Client: The target is dCMP deaminase from Rhodobacterales: MADQSTWDARFLQLAETISRWSEDRDFHVGAVIVGADHEIRATGYNGLPRGVASDEPARFDRVSGEKFLWFEHAERNAIYNAARIGVPLRGCTIYINRFPCADCTRAIIQCGMDKIVCPEKPKYDGALDNSFDASEIMIHEAKILFRPDRT

The starting minibinder is: GKAAIAAALEKLAAQLDAIDPADPEIPDKTFKVLSRMRRALRPQAKTDEQARELMSIIHDQRRDLLTGEPPDQKGIANVIKAGRRLAKQLREDS

Folding the sequences together gives this model.
Amino acid sequence: MADQSTWDARFLQLAETISRWSEDRDFHVGAVIVGADHEIRATGYNGLPRGVASDEPARFDRVSGEKFLWFEHAERNAIYNAARIGVPLRGCTIYINRFPCADCTRAIIQCGMDKIVCPEKPKYDGALDNSFDASEIMIHEAKILFRPDRT
Amino acid sequence: GKAAIAAALEKLAAQLDAIDPADPEIPDKTFKVLSRMRRALRPQAKTDEQARELMSIIHDQRRDLLTGEPPDQKGIANVIKAGRRLAKQLREDS
Repeated sequence: MADQSTWDARFLQLAETISRWSEDRDFHVGAVIVGADHEIRATGYNGLPRGVASDEPARFDRVSGEKFLWFEHAERNAIYNAARIGVPLRGCTIYINRFPCADCTRAIIQCGMDKIVCPEKPKYDGALDNSFDASEIMIHEAKILFRPDRT
Repeated sequence: GKAAIAAALEKLAAQLDAIDPADPEIPDKTFKVLSRMRRALRPQAKTDEQARELMSIIHDQRRDLLTGEPPDQKGIANVIKAGRRLAKQLREDS
């Protein structure tokens, strides 16, 4: 039976692979939610919601801020994919190829997941620093087990 | 201003220094004080290299605590020392 570090590497690589399906021009994020027996429960990548038109160039524009109105995050998409088919997420591990922002961290906590595996938080980020700082604090306070991707 | 940041750093360094190493809650208590220090310090990090360095040290300590490691007492001592040094500098500059 493979050890936990081998499973972590497998699911981080899968999250990276799934992230490449994203239409986002700036960030490709993928998420894999896994149960206690290493079964995949849900996946997600950042993108426009189902049925929302992808042929409107303005919706992809990060500089104007328009993209933030239209794109959903990989983590929440994985959670919503599970919700759409009734898959429980309590006690699961989420694997992500980027450190989650505060919004996604709240979603991870509220759906009952208790483990996160992803790259460590950036030491300092100008625009997103407050969000990442809040995420790190919430992960600690909620007793979420954190395992960094140190590759 | 700088004097207010210095006062916050002095108070928080003292809180960090006062945590009993044998306290079973030391990871939680340490993480909370480090987080408050980072927040107090952040306005200075834009223009002050000592502040950025201290934020980097705090980052490493919080990351290790987040992964379930006990507090690194040498690392915590370095945070206390650097916090007090920066507070002194900020008071001199204010």

Consultant: Every structure and binding outcome here is a computed prediction, not a measurement.

Client: Should I prioritize P27E+R38K+R42Q? In the binder's second helix, P27 grazes target H140, while R38 and R42 form salt bridges to target D129, with R38 also reaching D133.

Consultant: No, predicted binding falls sharply, and no reliable pose emerges. The arginines' reach toward those aspartates may matter, but the replacements can't be judged separately.

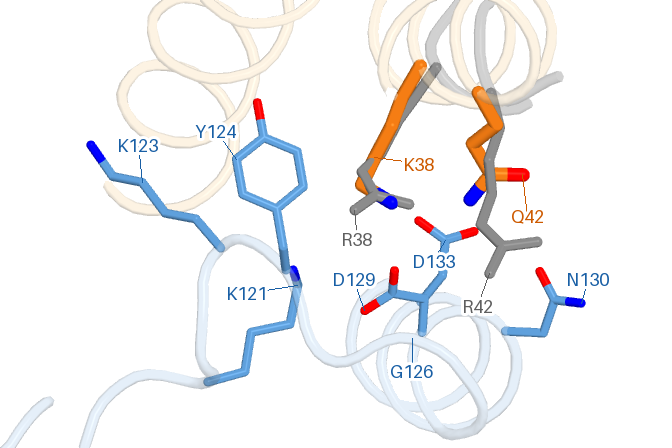
R38K and R42Q near target D129 and D133, with old side chains gray, new ones orange and target residues blue. Dashes in these pictures mark polar contacts in a single prediction; the text follows the consensus of the predictions, so the two can differ.

Client: Does F31E+R62G improve affinity? F31 rests against target E136, I137 and H140. R62, in the third helix, pairs with target D133 and E136.

Consultant: No, computed affinity drops steeply, leaving the placement uncertain. Glutamate would bring a negative charge toward target E136, while glycine gives up salt bridges and may loosen the helix.

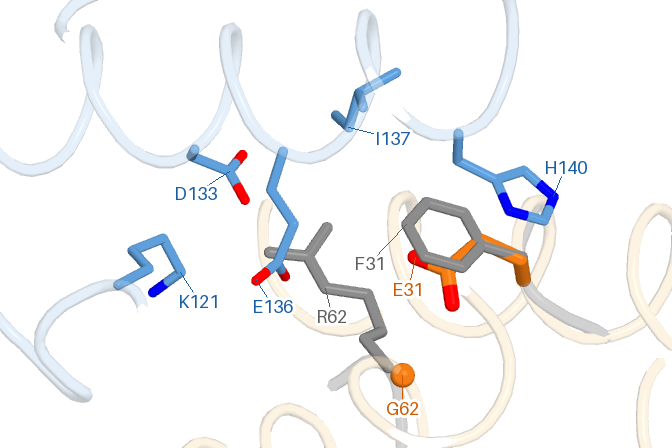
F31E and R62G overlaid on the earlier pose, beside target D133, E136, I137 and H140.

Client: Does P27G+L66I bind more tightly than the working design? P27 is peripheral, while L66 nestles among target E136, I139, H140 and F146.

Consultant: No, less tightly in the model. G27 still grazes target H140, but I66 loses I139 and H140, and other contacts shift. Isoleucine branches closer to the backbone and may fill this patch less well, though glycine could contribute.

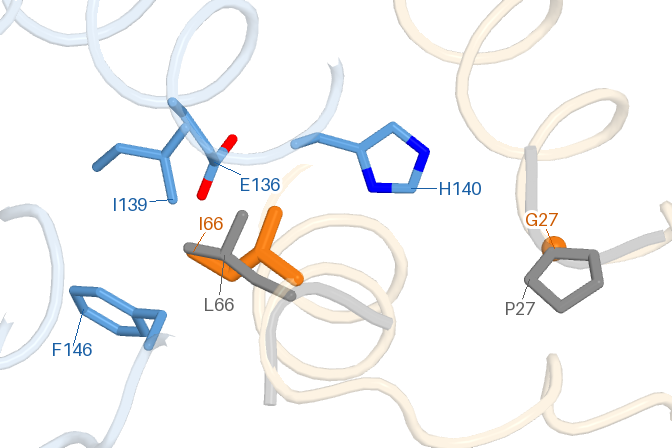
L66I and P27G with target E136, I139, H140 and F146.

Client: With F31Y+R38K+D60F, does the binder hold on differently? F31 covers target I137, R38 pairs with the aspartates, and D60 forms a salt bridge to target K123.

Consultant: Yes, its predicted hold is far weaker, with no dependable pose. Phenylalanine can't replace the charge pairing at 60, and tyrosine's hydroxyl may fit poorly at 31.

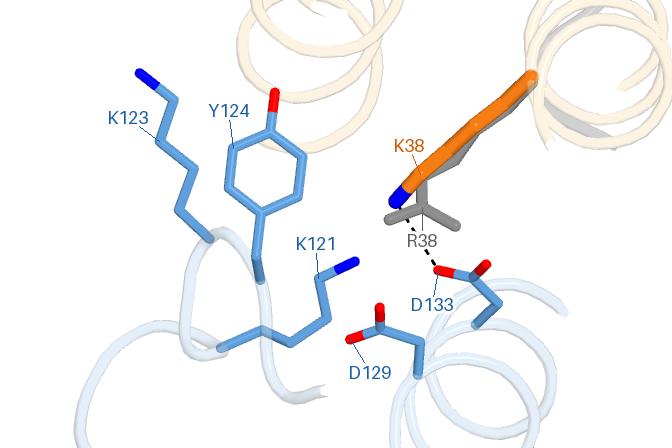
R38K near target K121, K123, D129 and D133.

Client: Is binding lower or higher after R38Q+R62K+N78D? Both arginines pair with target acids but sit near the positive target K121. N78, in the fourth helix, has no lasting contact.

Consultant: Higher, by prediction, so this becomes the working design. Q38 only brushes target K121, D133 and E136, K62 keeps the E136 salt bridge, and D78 stays clear. Less positive crowding around K121 may help, although binder R42 now lies near it. No replacement earns the credit alone.

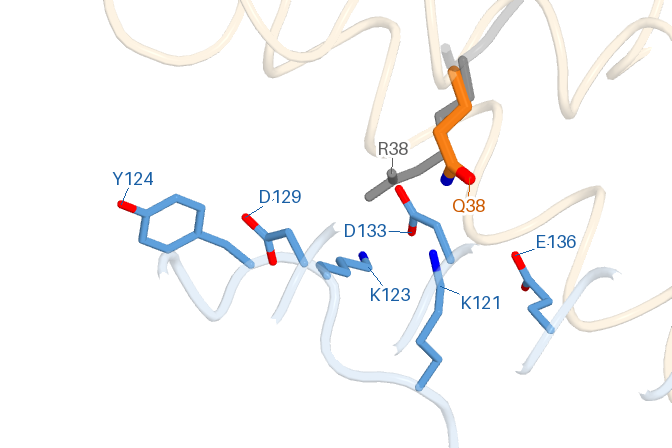
R38Q beside target K121, D133 and E136.

Client: Is F31V+R42M+R63H worth prioritizing? F31 lies on target I137 and H140, R42 now bridges target D129 and D133, and R63 pairs with target E120.

Consultant: No, modelled binding falls a long way, and no pose is convincing. Valine covers less surface, and neutral methionine and mostly neutral histidine probably forfeit the salt bridges.

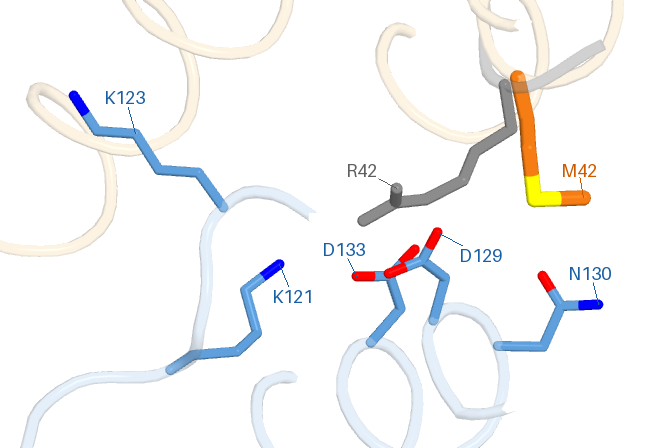
R42M overlaid on the earlier pose, near target D129 and D133.

Client: Can you tell me whether R42K+L66T improves affinity? R42 engages the target's aspartates, and L66 its hydrophobic I139 and F146.

Consultant: Predicted affinity drops heavily, without a trustworthy pose. Lysine keeps the charge but lacks arginine's broad hydrogen-bonding tip, while threonine is small and polar for that patch. Either could be responsible.

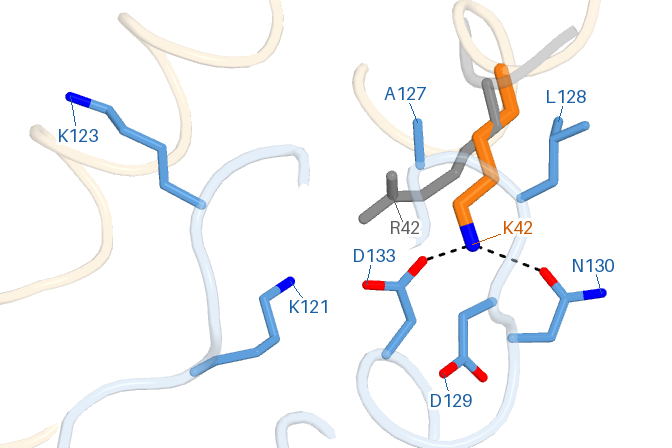
R42K near target D129, N130 and D133.

Client: Does F31Q+S56E+R63Y bind more tightly? F31 contacts target I137, S56 hydrogen-bonds to target K123, and R63 pairs with target E120.

Consultant: No, much less tightly as computed, with the pose unresolved. Glutamate could in principle pair with K123, but giving up the ring at 31 and the charge at 63 may outweigh that.

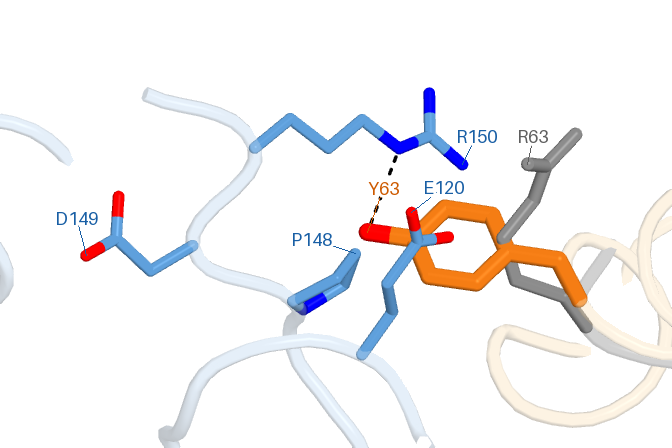
R63Y near target E120, P148 and R150.

Client: Would F31I+K62N+L66Y change the binder's hold? All three original residues touch target E136, with K62 forming a salt bridge.

Consultant: Yes, it is expected to lose much of its hold, and finds no clear placement. Asparagine is short and uncharged, and isoleucine and tyrosine may be the wrong shapes despite their nonpolar surfaces.

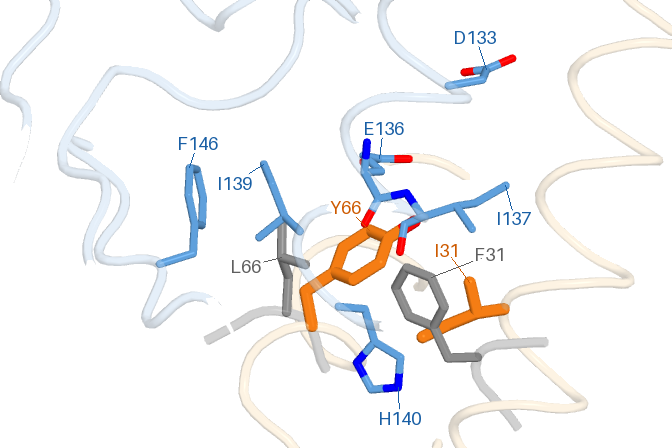
L66Y and F31I around target E136, I137, I139 and H140.

Client: Lower or higher after Q38N+R42L+L66F? Q38 skims target D133, R42 pairs with D129 and D133, and L66 reaches target I139.

Consultant: Far lower, the model predicts. N38 hydrogen-bonds to target D133, and binder R39 gains a salt bridge there. But L42 merely rests against target D129, N130 and D133, F66 misses I139, and binder F31 and T67 lose target I137 and P148, respectively. The new polar contacts apparently can't repay the lost charge pairing and packing.

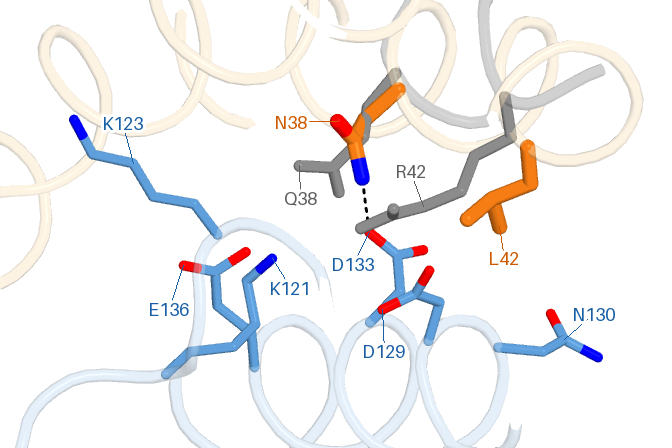
R42L and Q38N beside target D129, N130 and D133.

Client: Should F31G+R42H+L66Q be a priority? F31 and L66 both lean on target H140, and R42 bridges the aspartates.

Consultant: No, computed binding falls drastically, with no credible pose. Glycine removes the ring, histidine shortens the reach and glutamine makes a nonpolar contact polar, probably weakening several anchors together.

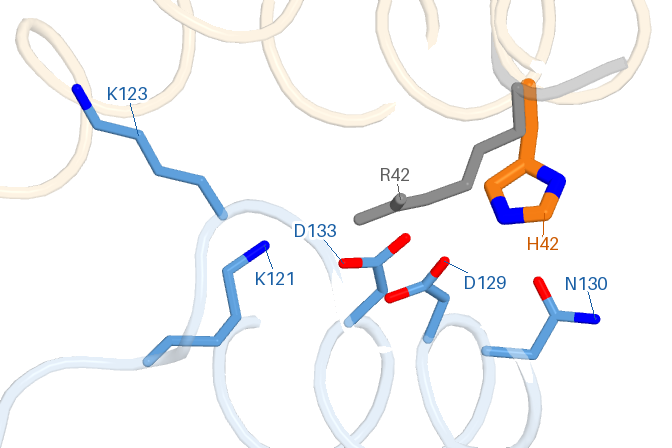
R42H overlaid on the earlier pose, near target D129 and D133.

Client: Is affinity improved by D28T+H59D? D28 hydrogen-bonds to target H140 and pairs with K143. H59 lies against target K123 and hydrogen-bonds to the K121 backbone.

Consultant: No, predicted affinity drops greatly, and the pose is uncertain. Threonine can't form the salt bridge, and aspartate may not reproduce histidine's fit against the target loop, despite the nearby lysines.

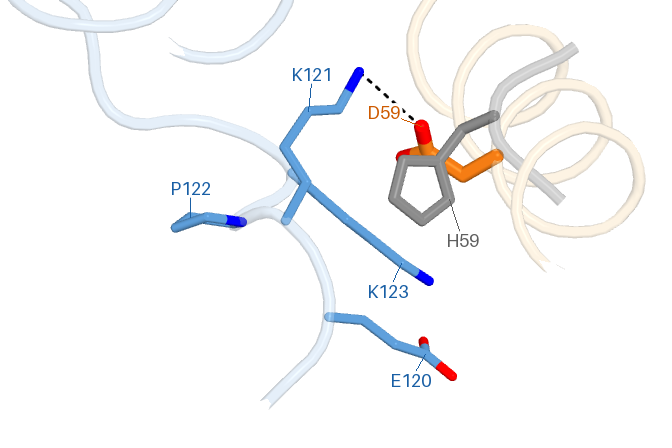
H59D beside target E120, K121, P122 and K123.

Client: Is F31N+S35A+Q38D a tighter binder? F31 and S35 both touch target I137, and Q38 sits by target D133 and E136.

Consultant: No, it is predicted to be much looser, with no settled pose. Asparagine probably covers I137 poorly, and D38 would face like charges. Alanine's role can't be separated.

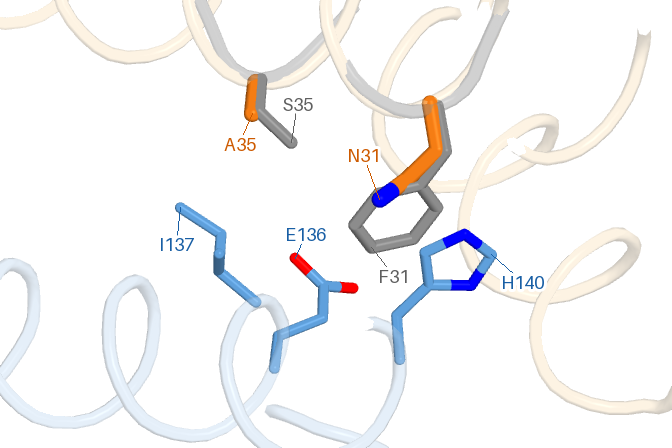
F31N and S35A overlaid on the earlier pose, beside target E136, I137 and H140.

Client: Does the hold change with K11E+T67V+R85E? T67 rests on target P148. K11 and R85, in the first and fourth helices, make no steady contact.

Consultant: Yes, it holds on better in the model and becomes the working design. V67 still meets P148, and neither glutamate engages the target. Trading a hydroxyl for a methyl may suit proline's nonpolar ring, though the charge reversals could also contribute.

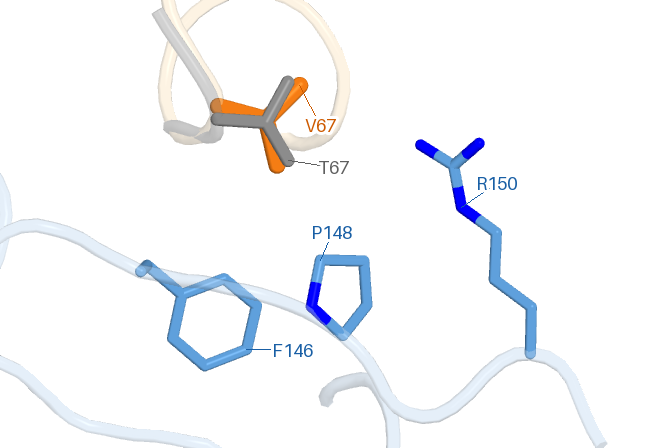
T67V next to target F146, P148 and R150.

Client: Is binding lower or higher after A13L+K88A? Neither position, in the first and fourth helices, regularly touches the target.

Consultant: Neither; predicted binding is essentially the same. Both new residues stay off the interface, which likely explains it, and the working design stands.

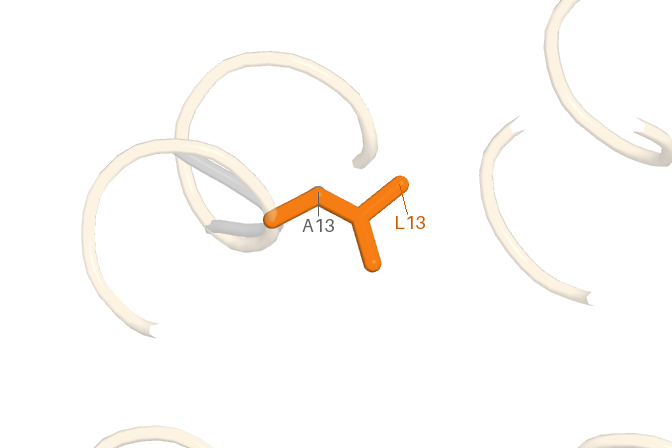
A13L, with no target residue close enough to draw.

Client: Should I prioritize A3L+A13L+E92A? These positions, toward the binder's ends, have no stable target contacts.

Consultant: No particular reason; computed binding is about unchanged, so they aren't kept. The new residues don't engage the target, and binder R42 loses a hydrogen bond to the target K123 backbone at no evident cost.

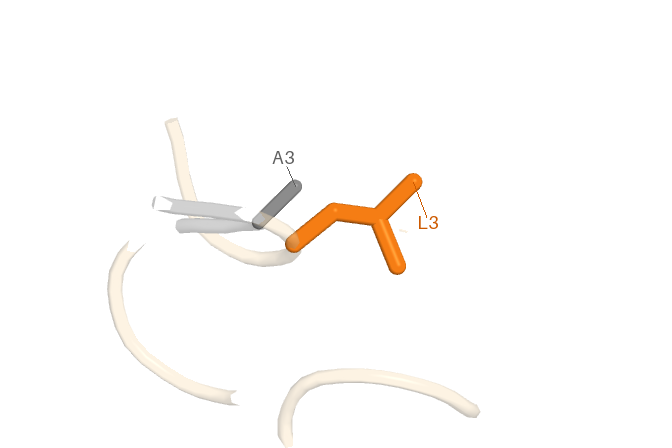
A3L, with no target residue near enough to show.

Client: Does D28Y+F31D+S56V improve affinity? D28 pairs with target K143, F31 covers I137 and H140, and S56 hydrogen-bonds to K123.

Consultant: No, modelled affinity plunges, and no pose is reliable. The variant likely sacrifices both polar links while placing an acid near target E136.

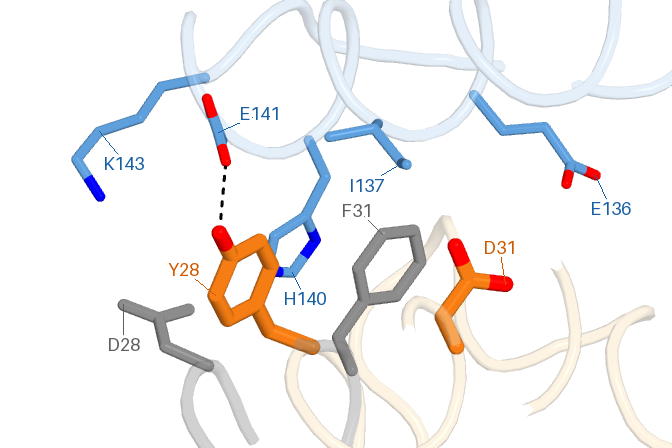
F31D and D28Y near target E136, I137, H140 and K143.

Client: Does A8E+L54V bind more tightly than the working design? A8, in the first helix, and L54, in the third, have no persistent target contact.

Consultant: Yes, more tightly by prediction, so both are kept. Neither new residue engages the target, and the contacts don't explain the gain.

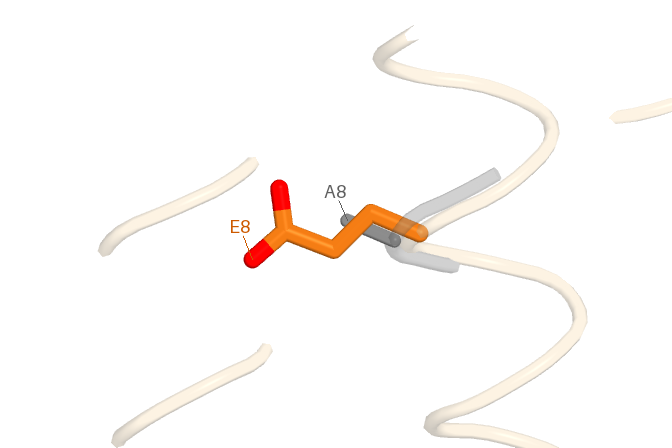
A8E, with no target residue within drawing range.

Client: Which design is best overall, and what does this target want?

Consultant: That variant, predicted to bind far better than the start, with a confidently modelled interface. It carries A8E+K11E+R38Q+L54V+R62K+T67V+N78D+R85E: GKAAIAAELEELAAQLDAIDPADPEIPDKTFKVLSRMQRALRPQAKTDEQAREVMSIIHDQKRDLLVGEPPDQKGIADVIKAGRELAKQLREDS

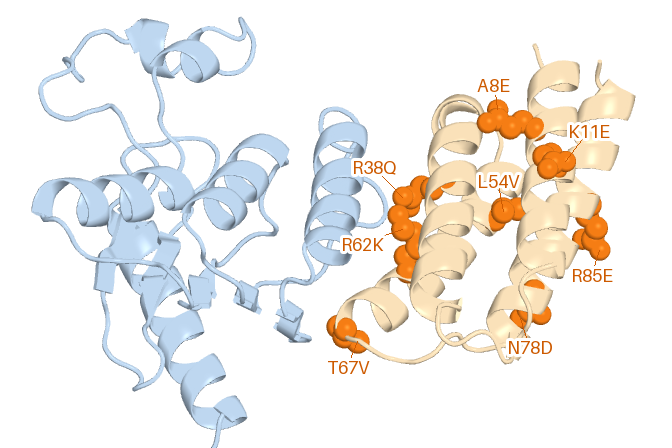
The final complex, with the target pale blue, the binder pale orange and side chains that differ from the start as orange spheres.

Consultant: The predictions favor a nonpolar center on the binder's second and third helices: phenylalanine at 31 against target I137 and H140, leucine at 66 against I139 and F146, and valine at 67 against F146 and P148. Small S35 also touches I137.

Around that center, they favor matched charges. Binder R42 pairs with target D129 and D133, K62 with E136, R63 with E120, D28 with K143 and D60 with K123. Binder S56 and H59 hydrogen-bond to the target's K121–K123 loop, and neutral glutamine fits at 38, between its acids and K121.

They argue against replacing F31, R42 or L66, even with similar side chains, and against removing salt bridges at 28, 60, 62 or 63. Every variant changes several positions, so these preferences remain inferences from combinations.